# Mutational analysis of a minibinder against a DUF192 domain-containing protein

The target was a DUF192 domain-containing protein from a Gammaproteobacteria bacterium.

Target sequence: MQLRLLTILLLLVACGPSSEAVERDPALAGYFSAPLKIEGEETSHDIVAYLAVTERQRQHGLMFVRQLPDDHGMLFIYDQPRHISMWMKNTFIPLDMLFIRADGVIDSIVTDTTPHSLDSIRAANPVVAVLELNAGSVERLGIKTGDRIIYRAFTAGD

Starting minibinder sequence: GEDFTYLDFMREMRKFIEENPDEKDEEELFKEFLEFMKKNGRFEDYSDDDIDFFKEFFEMMFRR

Computed backbone of the complex, before any changes:
Amino acid sequence: MQLRLLTILLLLVACGPSSEAVERDPALAGYFSAPLKIEGEETSHDIVAYLAVTERQRQHGLMFVRQLPDDHGMLFIYDQPRHISMWMKNTFIPLDMLFIRADGVIDSIVTDTTPHSLDSIRAANPVVAVLELNAGSVERLGIKTGDRIIYRAFTAGD
Amino acid sequence: GEDFTYLDFMREMRKFIEENPDEKDEEELFKEFLEFMKKNGRFEDYSDDDIDFFKEFFEMMFRR
């Protein structure tokens, strides 16, 4: 009786890949992902971020993606500060964009981008990353400029 | 002075990979990169989790 319960628990632990069981749009099949947090004064939100770290990965971005879960996003990472420009070319879903400083602070926000638009969306200041979320995420989660992205790539005095 | 950040580490990774375009052994090149960073005083007591984080980024950059 005790031994069978222990066996069941061991099997459940061995068969339970935690955050690895992710339903992905086929357009995202080749991307690595990692957890990050968005922290405000009294809030903390967990996001699974697909990582775009090479020029090729960043250029492709969320192009051709038809569905993105509301707790998923894409983190575009540059290795030095720059005036990042984004667009919605071949991007089917509307997005919220968070422009992120090297210390992880959200510098500026653009909400509810227009699918397929070729208009340039430029960071207000030099930044090192952009987090793209489903449109409406900023309002739903209460995200504000000055909130912080918690991810190892960003220095928080470390 | 200011500590060497994770972004600084990733920038050095990119440079190191670009300077070794003929290398095809990813794992060997990553080991060489870590030794290079250690020799230059830019790699100290990072945890195993930090090393795994850097290796994942190295893989993403190496394979493009």
């Amino acid at each position: 009786m005790q031994l069978r319960l222990l066996t069941i628990l061991l099997l459940l632990v061995a068969c339970g890949p935690s955050s690895e069981a992710v339903e992905r749009d086929p357009a995202l099949a080749g991307y690595f992902s990692a957890p990050l947090k968005i922290e405000g004064e009294e809030t903390s939100h967990d996001i699974v971020a697909y990582l775009a770290v090479t020029e090729r990965q960043r250029q492709h971005g969320l192009m051709f993606v038809r569905q993105l879960p509301d707790d998923h996003g894409m983190l575009f990472i540059y290795d030095q500060p720059r005036h990042i420009s984004m667009w919605m070319k071949n991007t089917f879903i509307p997005l919220d964009m968070l422009f992120i400083r090297a210390d992880g602070v959200i510098d500026s926000i653009v909400t509810d981008t227009t699918p397929h638009s070729l208009d340039s969306i430029r960071a207000a200041n030099p930044v090192v990353a952009v987090l793209e979320l489903n449109a409406g995420s900023v309002e739903r989660l209460g995200i504000k400029t000055g909130d912080r992205i918690i991810y190892r790539a960003f220095t928080a005095g470390d | 002075g200011e500590d060497f950040t994770y972004l600084d580490f990733m920038r050095e990774m990119r440079k190191f990979i670009e300077e070794n375009p003929d290398e095809k052994d990813e794992e060997e090149l990553f080991k060489e990169f870590l030794e290079f960073m250690k020799k230059n005083g830019r790699f100290e007591d990072y945890s195993d989790d930090d090393i795994d984080f850097f290796k994942e980024f190295f893989e993403m950059m190496f394979r493009r």

All structures and effects on binding described here were computed, and none has been tested by experiment.

## T5H + R11N

The mutant T5H + R11N was predicted to bind more weakly than the starting design, which remained the incumbent. In the binder's first helix, R11 had lain against target D79 and donated a hydrogen bond to its backbone, while the loop residue T5 only grazed target T155. The mutant could not be placed reliably on the target. Asparagine lacks the reach and charge of arginine, making R11N the likelier cause, although the mutations were not separated.

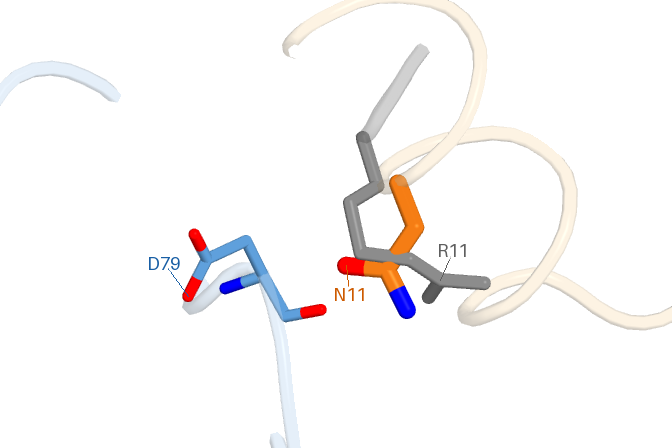
R11N beside target D79, with the old side chain in gray, the new one in orange and the target in blue. These views use one predicted model apiece and draw its polar contacts as dashes; only those that persist from model to model count as bonds in the text.

## F57H

F57H was expected to reduce affinity and was discarded. F57, in the binder's third helix, had rested against target V53, I77 and Y151; with histidine, the binding mode became uncertain. A smaller, more polar ring was probably a poor match for this hydrophobic patch.

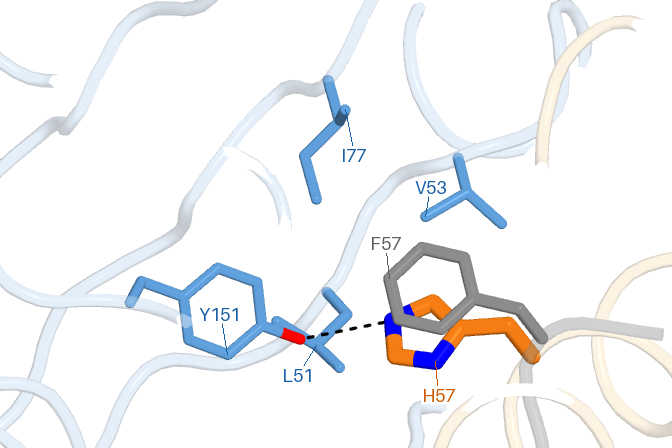
F57H with target L51, V53, I77 and Y151.

## Y6P

Predicted affinity increased with Y6P, and this mutant became the incumbent. The binder's tyrosine had contacted target R152 and A153, whereas proline retained only A153, so added contact did not account for the gain. Position 6 lies at the start of the first helix, where proline is well tolerated and may have steadied the backbone.

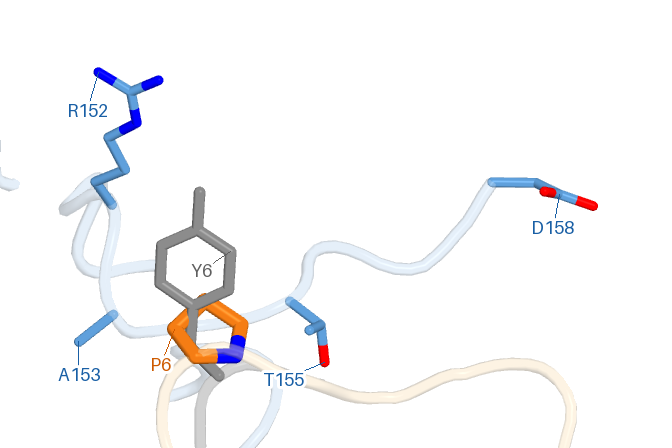
Y6P with target R152, A153, T155 and D158.

## L7V + R11I + D48L + R64Q

The combination L7V + R11I + D48L + R64Q came out far behind in the prediction and was rejected. In the incumbent, L7 packed against target A102 and V128, and R11 bonded to the backbone of target D79. D48 had no stable partner, and R64 was only marginally engaged. No dependable pose emerged for the mutant. Valine shortens the side chain at position 7, isoleucine cannot donate a side-chain hydrogen bond, and both are less favorable in helices, so the first helix plausibly lost its hold. No single mutation could be blamed.

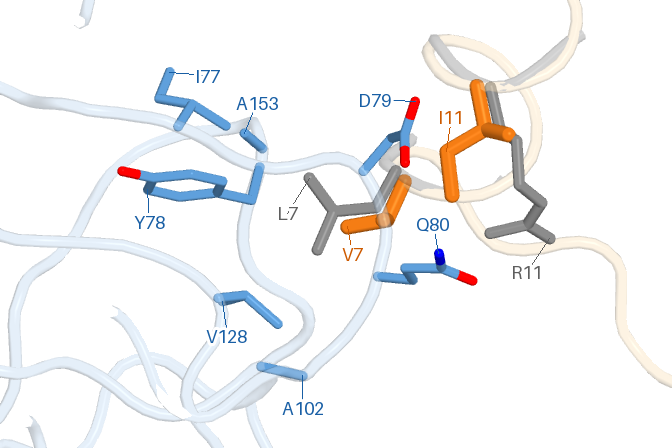
L7V and R11I, overlaid on the earlier design's pose, with target residues including D79, A102 and V128.

## R64D

R64D was predicted to bind more tightly and was carried forward. The binder's C-terminal arginine had merely brushed target T54, R56 and Q57. Aspartate formed a hydrogen bond with T54 and packed against T54 and R56. Reversing the charge next to a target arginine presumably turned a repulsive neighbor into a complementary one.

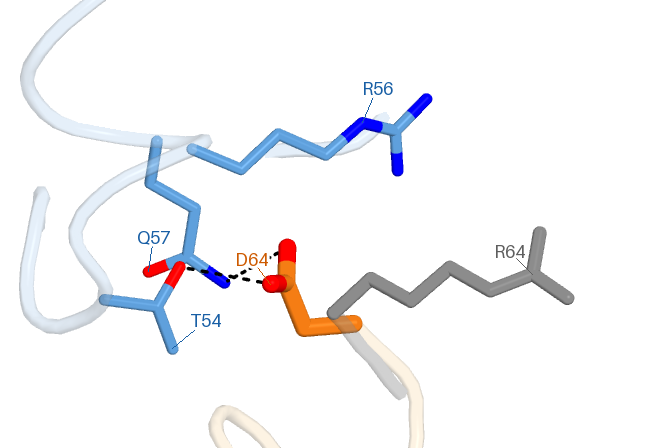
R64D with target T54, R56 and Q57.

## F53Q

For F53Q, the predicted effect was strongly negative, and the incumbent stood. The ring of F53, in the binder's third helix, had lain across target Y151, R152 and A153. Glutamine left the complex without a well-defined arrangement, suggesting that a flexible polar side chain could not replace this broad nonpolar surface.

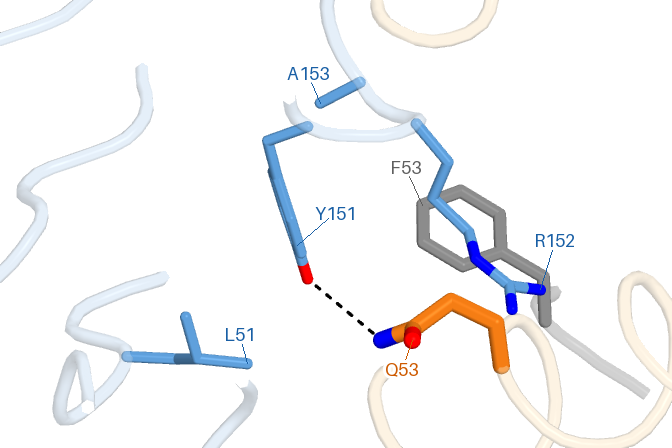
F53Q with target L51, Y151, R152 and A153.

## E27D + E32K + E35D + M60I

The mutant E27D + E32K + E35D + M60I came out ahead in the prediction and replaced the incumbent. The first three mutations lay in the binder's second helix and made no persistent target contact before or after. In the third helix, I60 preserved methionine's packing against target F32, L51 and V53 but lost its backbone hydrogen bond to target Q57. Nearby, binder M61 shifted from target T54 to V53, and binder D64 ceased to pack against target R56. The more rigid isoleucine may have suited the hydrophobic surface, but its contribution could not be distinguished from those of the other mutations.

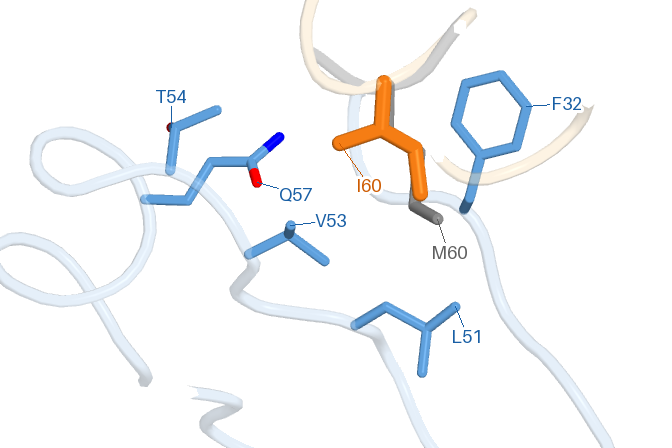
M60I with target F32, L51, V53, T54 and Q57.

## E56Y

Predicted affinity decreased sharply with E56Y, which was not retained. E56, in the binder's third helix, had packed against target F32. Although tyrosine might seem a natural partner for that ring, the mutant's position on the target was poorly determined. The site may have lacked room for a bulky, rigid side chain.

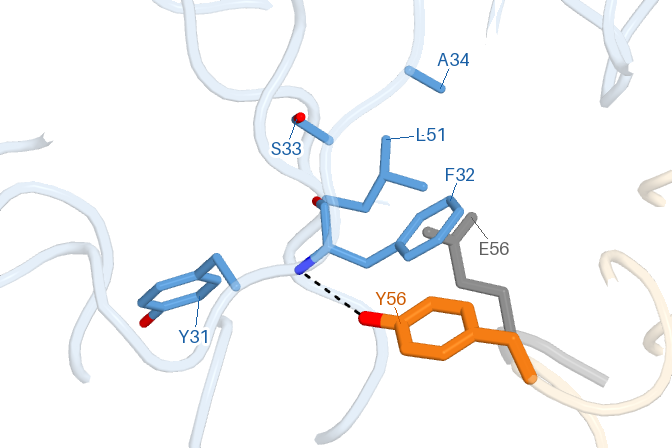
E56Y with target Y31, F32, S33, A34 and L51.

## F53Y

F53Y was expected to reduce affinity greatly and was set aside. The binder's tyrosine still packed against target Y151 and R152, but a backbone hydrogen bond replaced phenylalanine's packing on target A153. Binder M10 also gained contact with target I77, and D64 regained target R56. These additions did not explain the outcome. Together with F53Q, the result suggested that this site disfavored polar groups, perhaps because the new bond did not repay the cost of removing water from the hydroxyl.

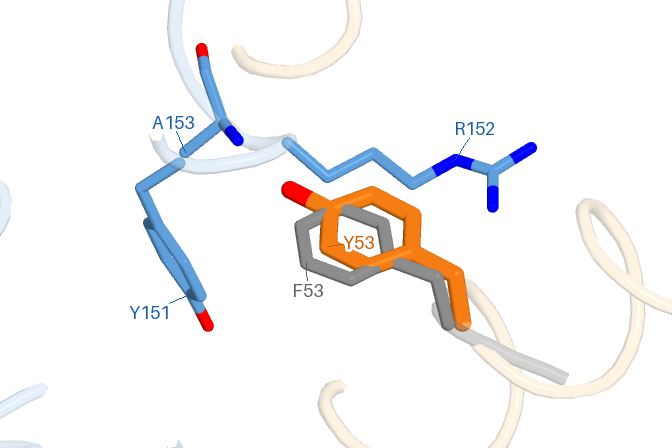
F53Y with target Y151, R152 and A153.

## F57Y

F57Y left predicted affinity essentially unchanged, so phenylalanine was kept. The binder's tyrosine maintained contact with target V53 and I77, added L51, and hydrogen-bonded to Y151 in place of packing against it. Binder I60 meanwhile lost target L51. Given the earlier result with histidine, position 57 appeared to need a six-membered aromatic ring but, unlike position 53, could accommodate a hydroxyl.

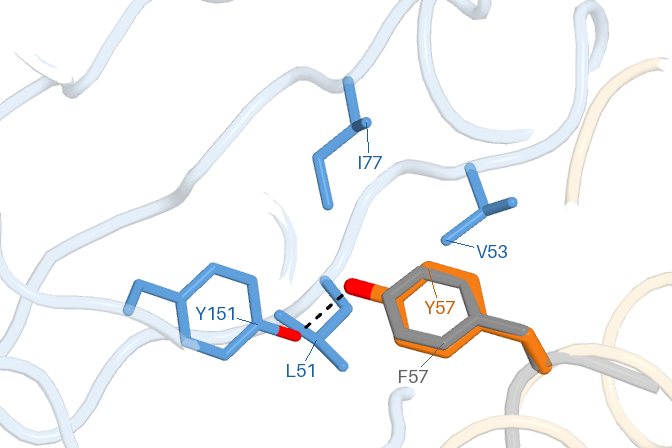
F57Y with target L51, V53, I77 and Y151.

## E2K + F43L

The predicted effect of E2K + F43L was positive, and both mutations entered the incumbent. Both positions lay in binder loops, and neither engaged the target consistently before or after mutation. The contacts therefore offered no explanation; a change in overall charge or in the binder's own packing was possible.

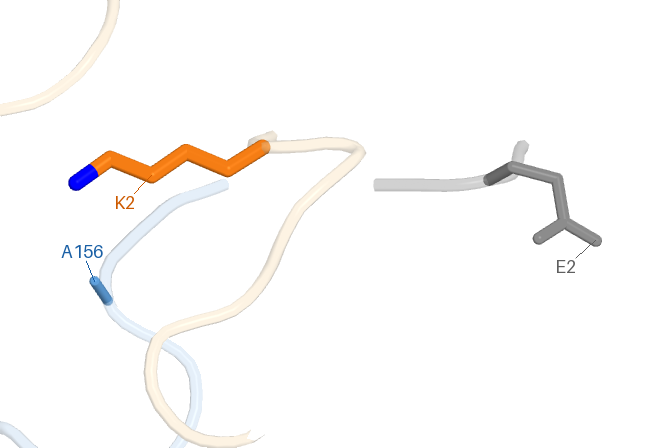
E2K near target A156, with the old binder overlaid on the new pose.

## E59A

E59A was predicted to bind about as tightly as the incumbent and was not adopted. Glutamate and alanine alike made only glancing contact with target F32 from the binder's third helix. The long acidic side chain apparently contributed little at this edge of the interface.

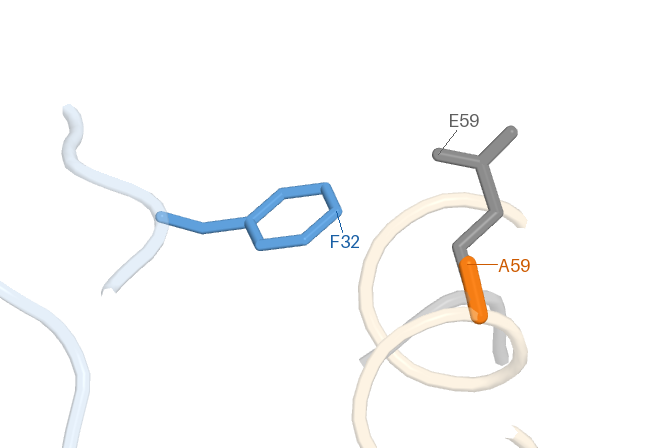
E59A beside target F32.

## D3H + D8Q + M13A

The mutant D3H + D8Q + M13A came out behind in the prediction and was dropped. Neither the old nor the new residues, in the binder's N-terminal loop and first helix, had lasting contact with the target. Elsewhere, binder M10 gained contacts with target V53, I77 and D79, while E56 lost target F32. These shifts suggested an indirect effect, perhaps because shortening M13 loosened the binder's core, but the cause was not isolated.

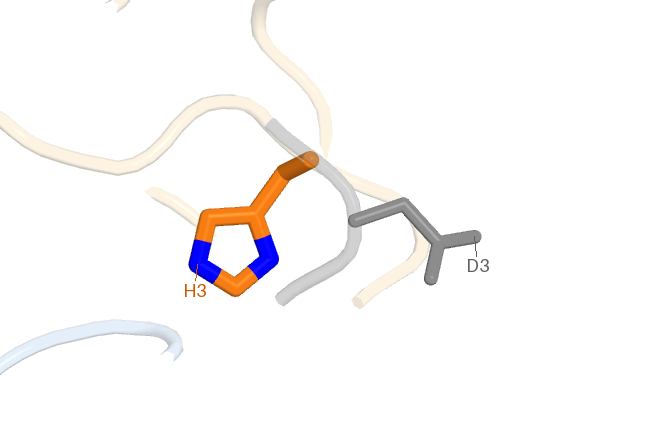
D3H, with the old binder overlaid on the new pose and no target residue close enough to be drawn.

## M10F + D49S + K55R

Predicted affinity decreased with M10F + D49S + K55R, leaving the incumbent in place. In the binder's first helix, F10 kept methionine's contact with target A153 and added I77. In the third, S49 formed hydrogen bonds with target R152, which D49 had scarcely reached, and position 55 stayed clear of the target. Binder F57 also gained target L51. The richer contacts did not account for the decline, though removing a negative charge near R152 may have played a part.

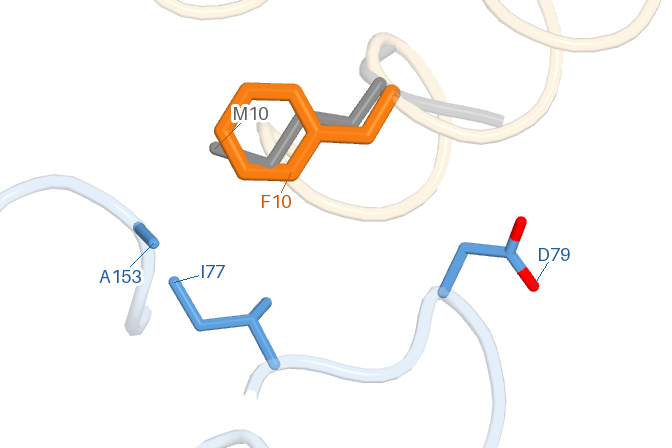
M10F with target I77, D79 and A153.

## R14Q

R14Q was predicted to bind more weakly and was rejected. R14, in the binder's first helix, had formed a salt bridge with target D79, whereas the shorter, neutral glutamine found no regular partner. Binder E56 also lost its contact with target F32. Loss of the charge pair was the most direct explanation.

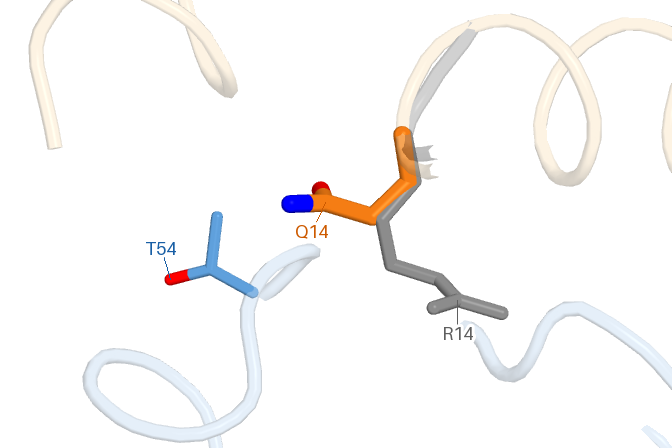
R14Q and target T54, with the old binder overlaid on the new pose.

## D3H + F9V + M10F

The combination D3H + F9V + M10F was expected to enhance affinity and became the incumbent. Binder positions 3 and 9 remained outside the interface. F10 packed against target A153, as methionine had, and binder F57 gained contact with target L51. D3H and M10F had each appeared in a mutant predicted to bind more weakly, so their value could not be judged apart from the accompanying mutations. A smaller residue at position 9 may have helped the helix accommodate a ring at position 10, although the contacts did not establish this.

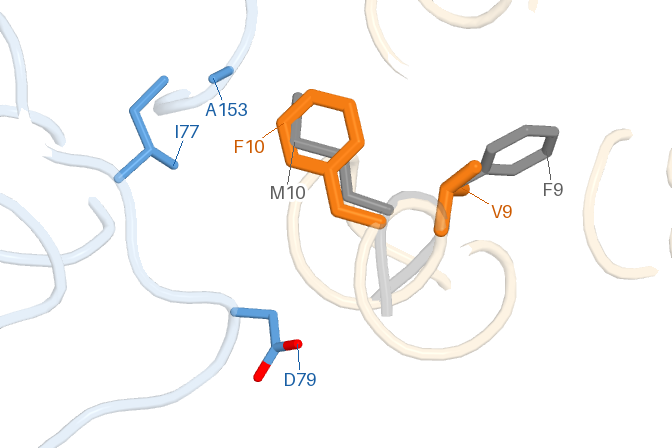
M10F and F9V with target I77, D79 and A153.

## P6Y + D49S + I60M + D64R

For P6Y + D49S + I60M + D64R, the predicted effect was strongly negative, and the incumbent was retained. Three of these mutations restored starting residues of the binder. Y6 regained target R152, M60 contacted target L51 and again bonded through its backbone to Q57, and the new S49 hydrogen-bonded to R152. However, R64 gave up aspartate's hydrogen bond to target T54 and the salt bridge it had by then formed with R56. Binder E56, F57 and M61 also lost target F32, L51 and V53, respectively. The decline agreed with the separate gains predicted for Y6P and R64D, but could not be apportioned among the mutations.

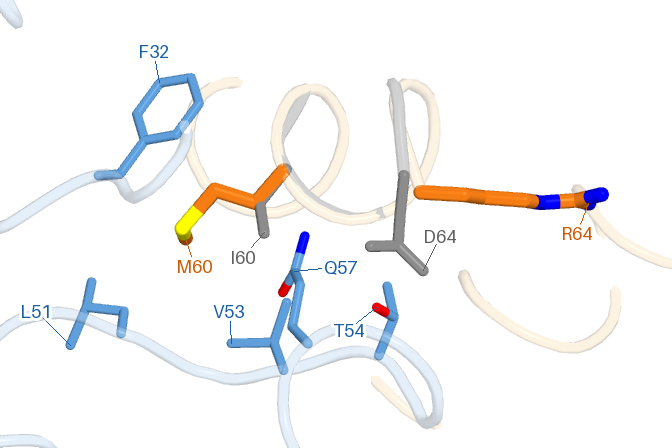
I60M and D64R with target F32, L51, V53, T54 and Q57, the old binder overlaid on the new pose.

## The resulting design and the target's preferences

The best design carried E2K + D3H + Y6P + F9V + M10F + E27D + E32K + E35D + F43L + M60I + R64D. It came out far ahead of the starting design in the prediction, and its interface was modeled with confidence.

Final sequence: GKHFTPLDVFREMRKFIEENPDEKDEDELFKKFLDFMKKNGRLEDYSDDDIDFFKEFFEIMFRD

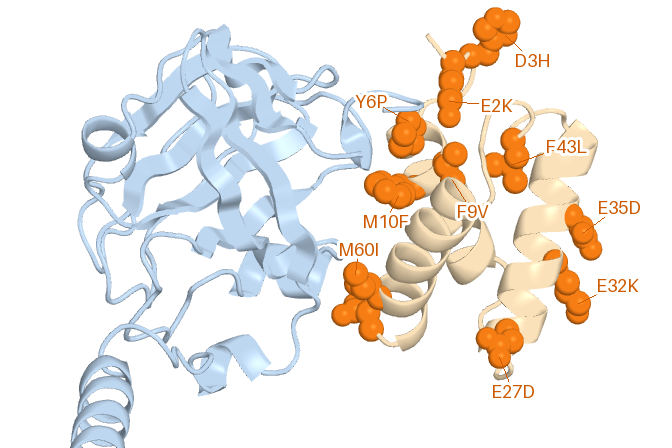
The final complex, with the target in pale blue, the binder in pale orange and side chains that differ from the start as orange spheres.

The predictions favored a hydrophobic center built on the binder's third helix. Position 53 called for phenylalanine against target Y151, R152 and A153, while position 57 accepted phenylalanine or tyrosine against target L51, V53, I77 and Y151. Binder I60 and M61 extended this surface over target V53, with I60 also reaching F32. From the first helix, L7 met target A102 and V128, and P6 and F10 met A153. Of these supporting residues, only proline was shown to be favorable on its own.

Around that center, the predictions favored complementary charge: binder R11 and R14 at target D79, and an aspartate at position 64 beside target T54 and R56. Binder D50 paired with target R152 in both the starting and final designs but was never varied. The models argued against glutamine or tyrosine at binder position 53, histidine at 57, tyrosine at 56, glutamine at 14 and arginine at 64. Replacing R11 or introducing S49 was also disfavored, though only in combination with other mutations. Additional contacts or hydrogen bonds alone were an unreliable guide to higher predicted affinity.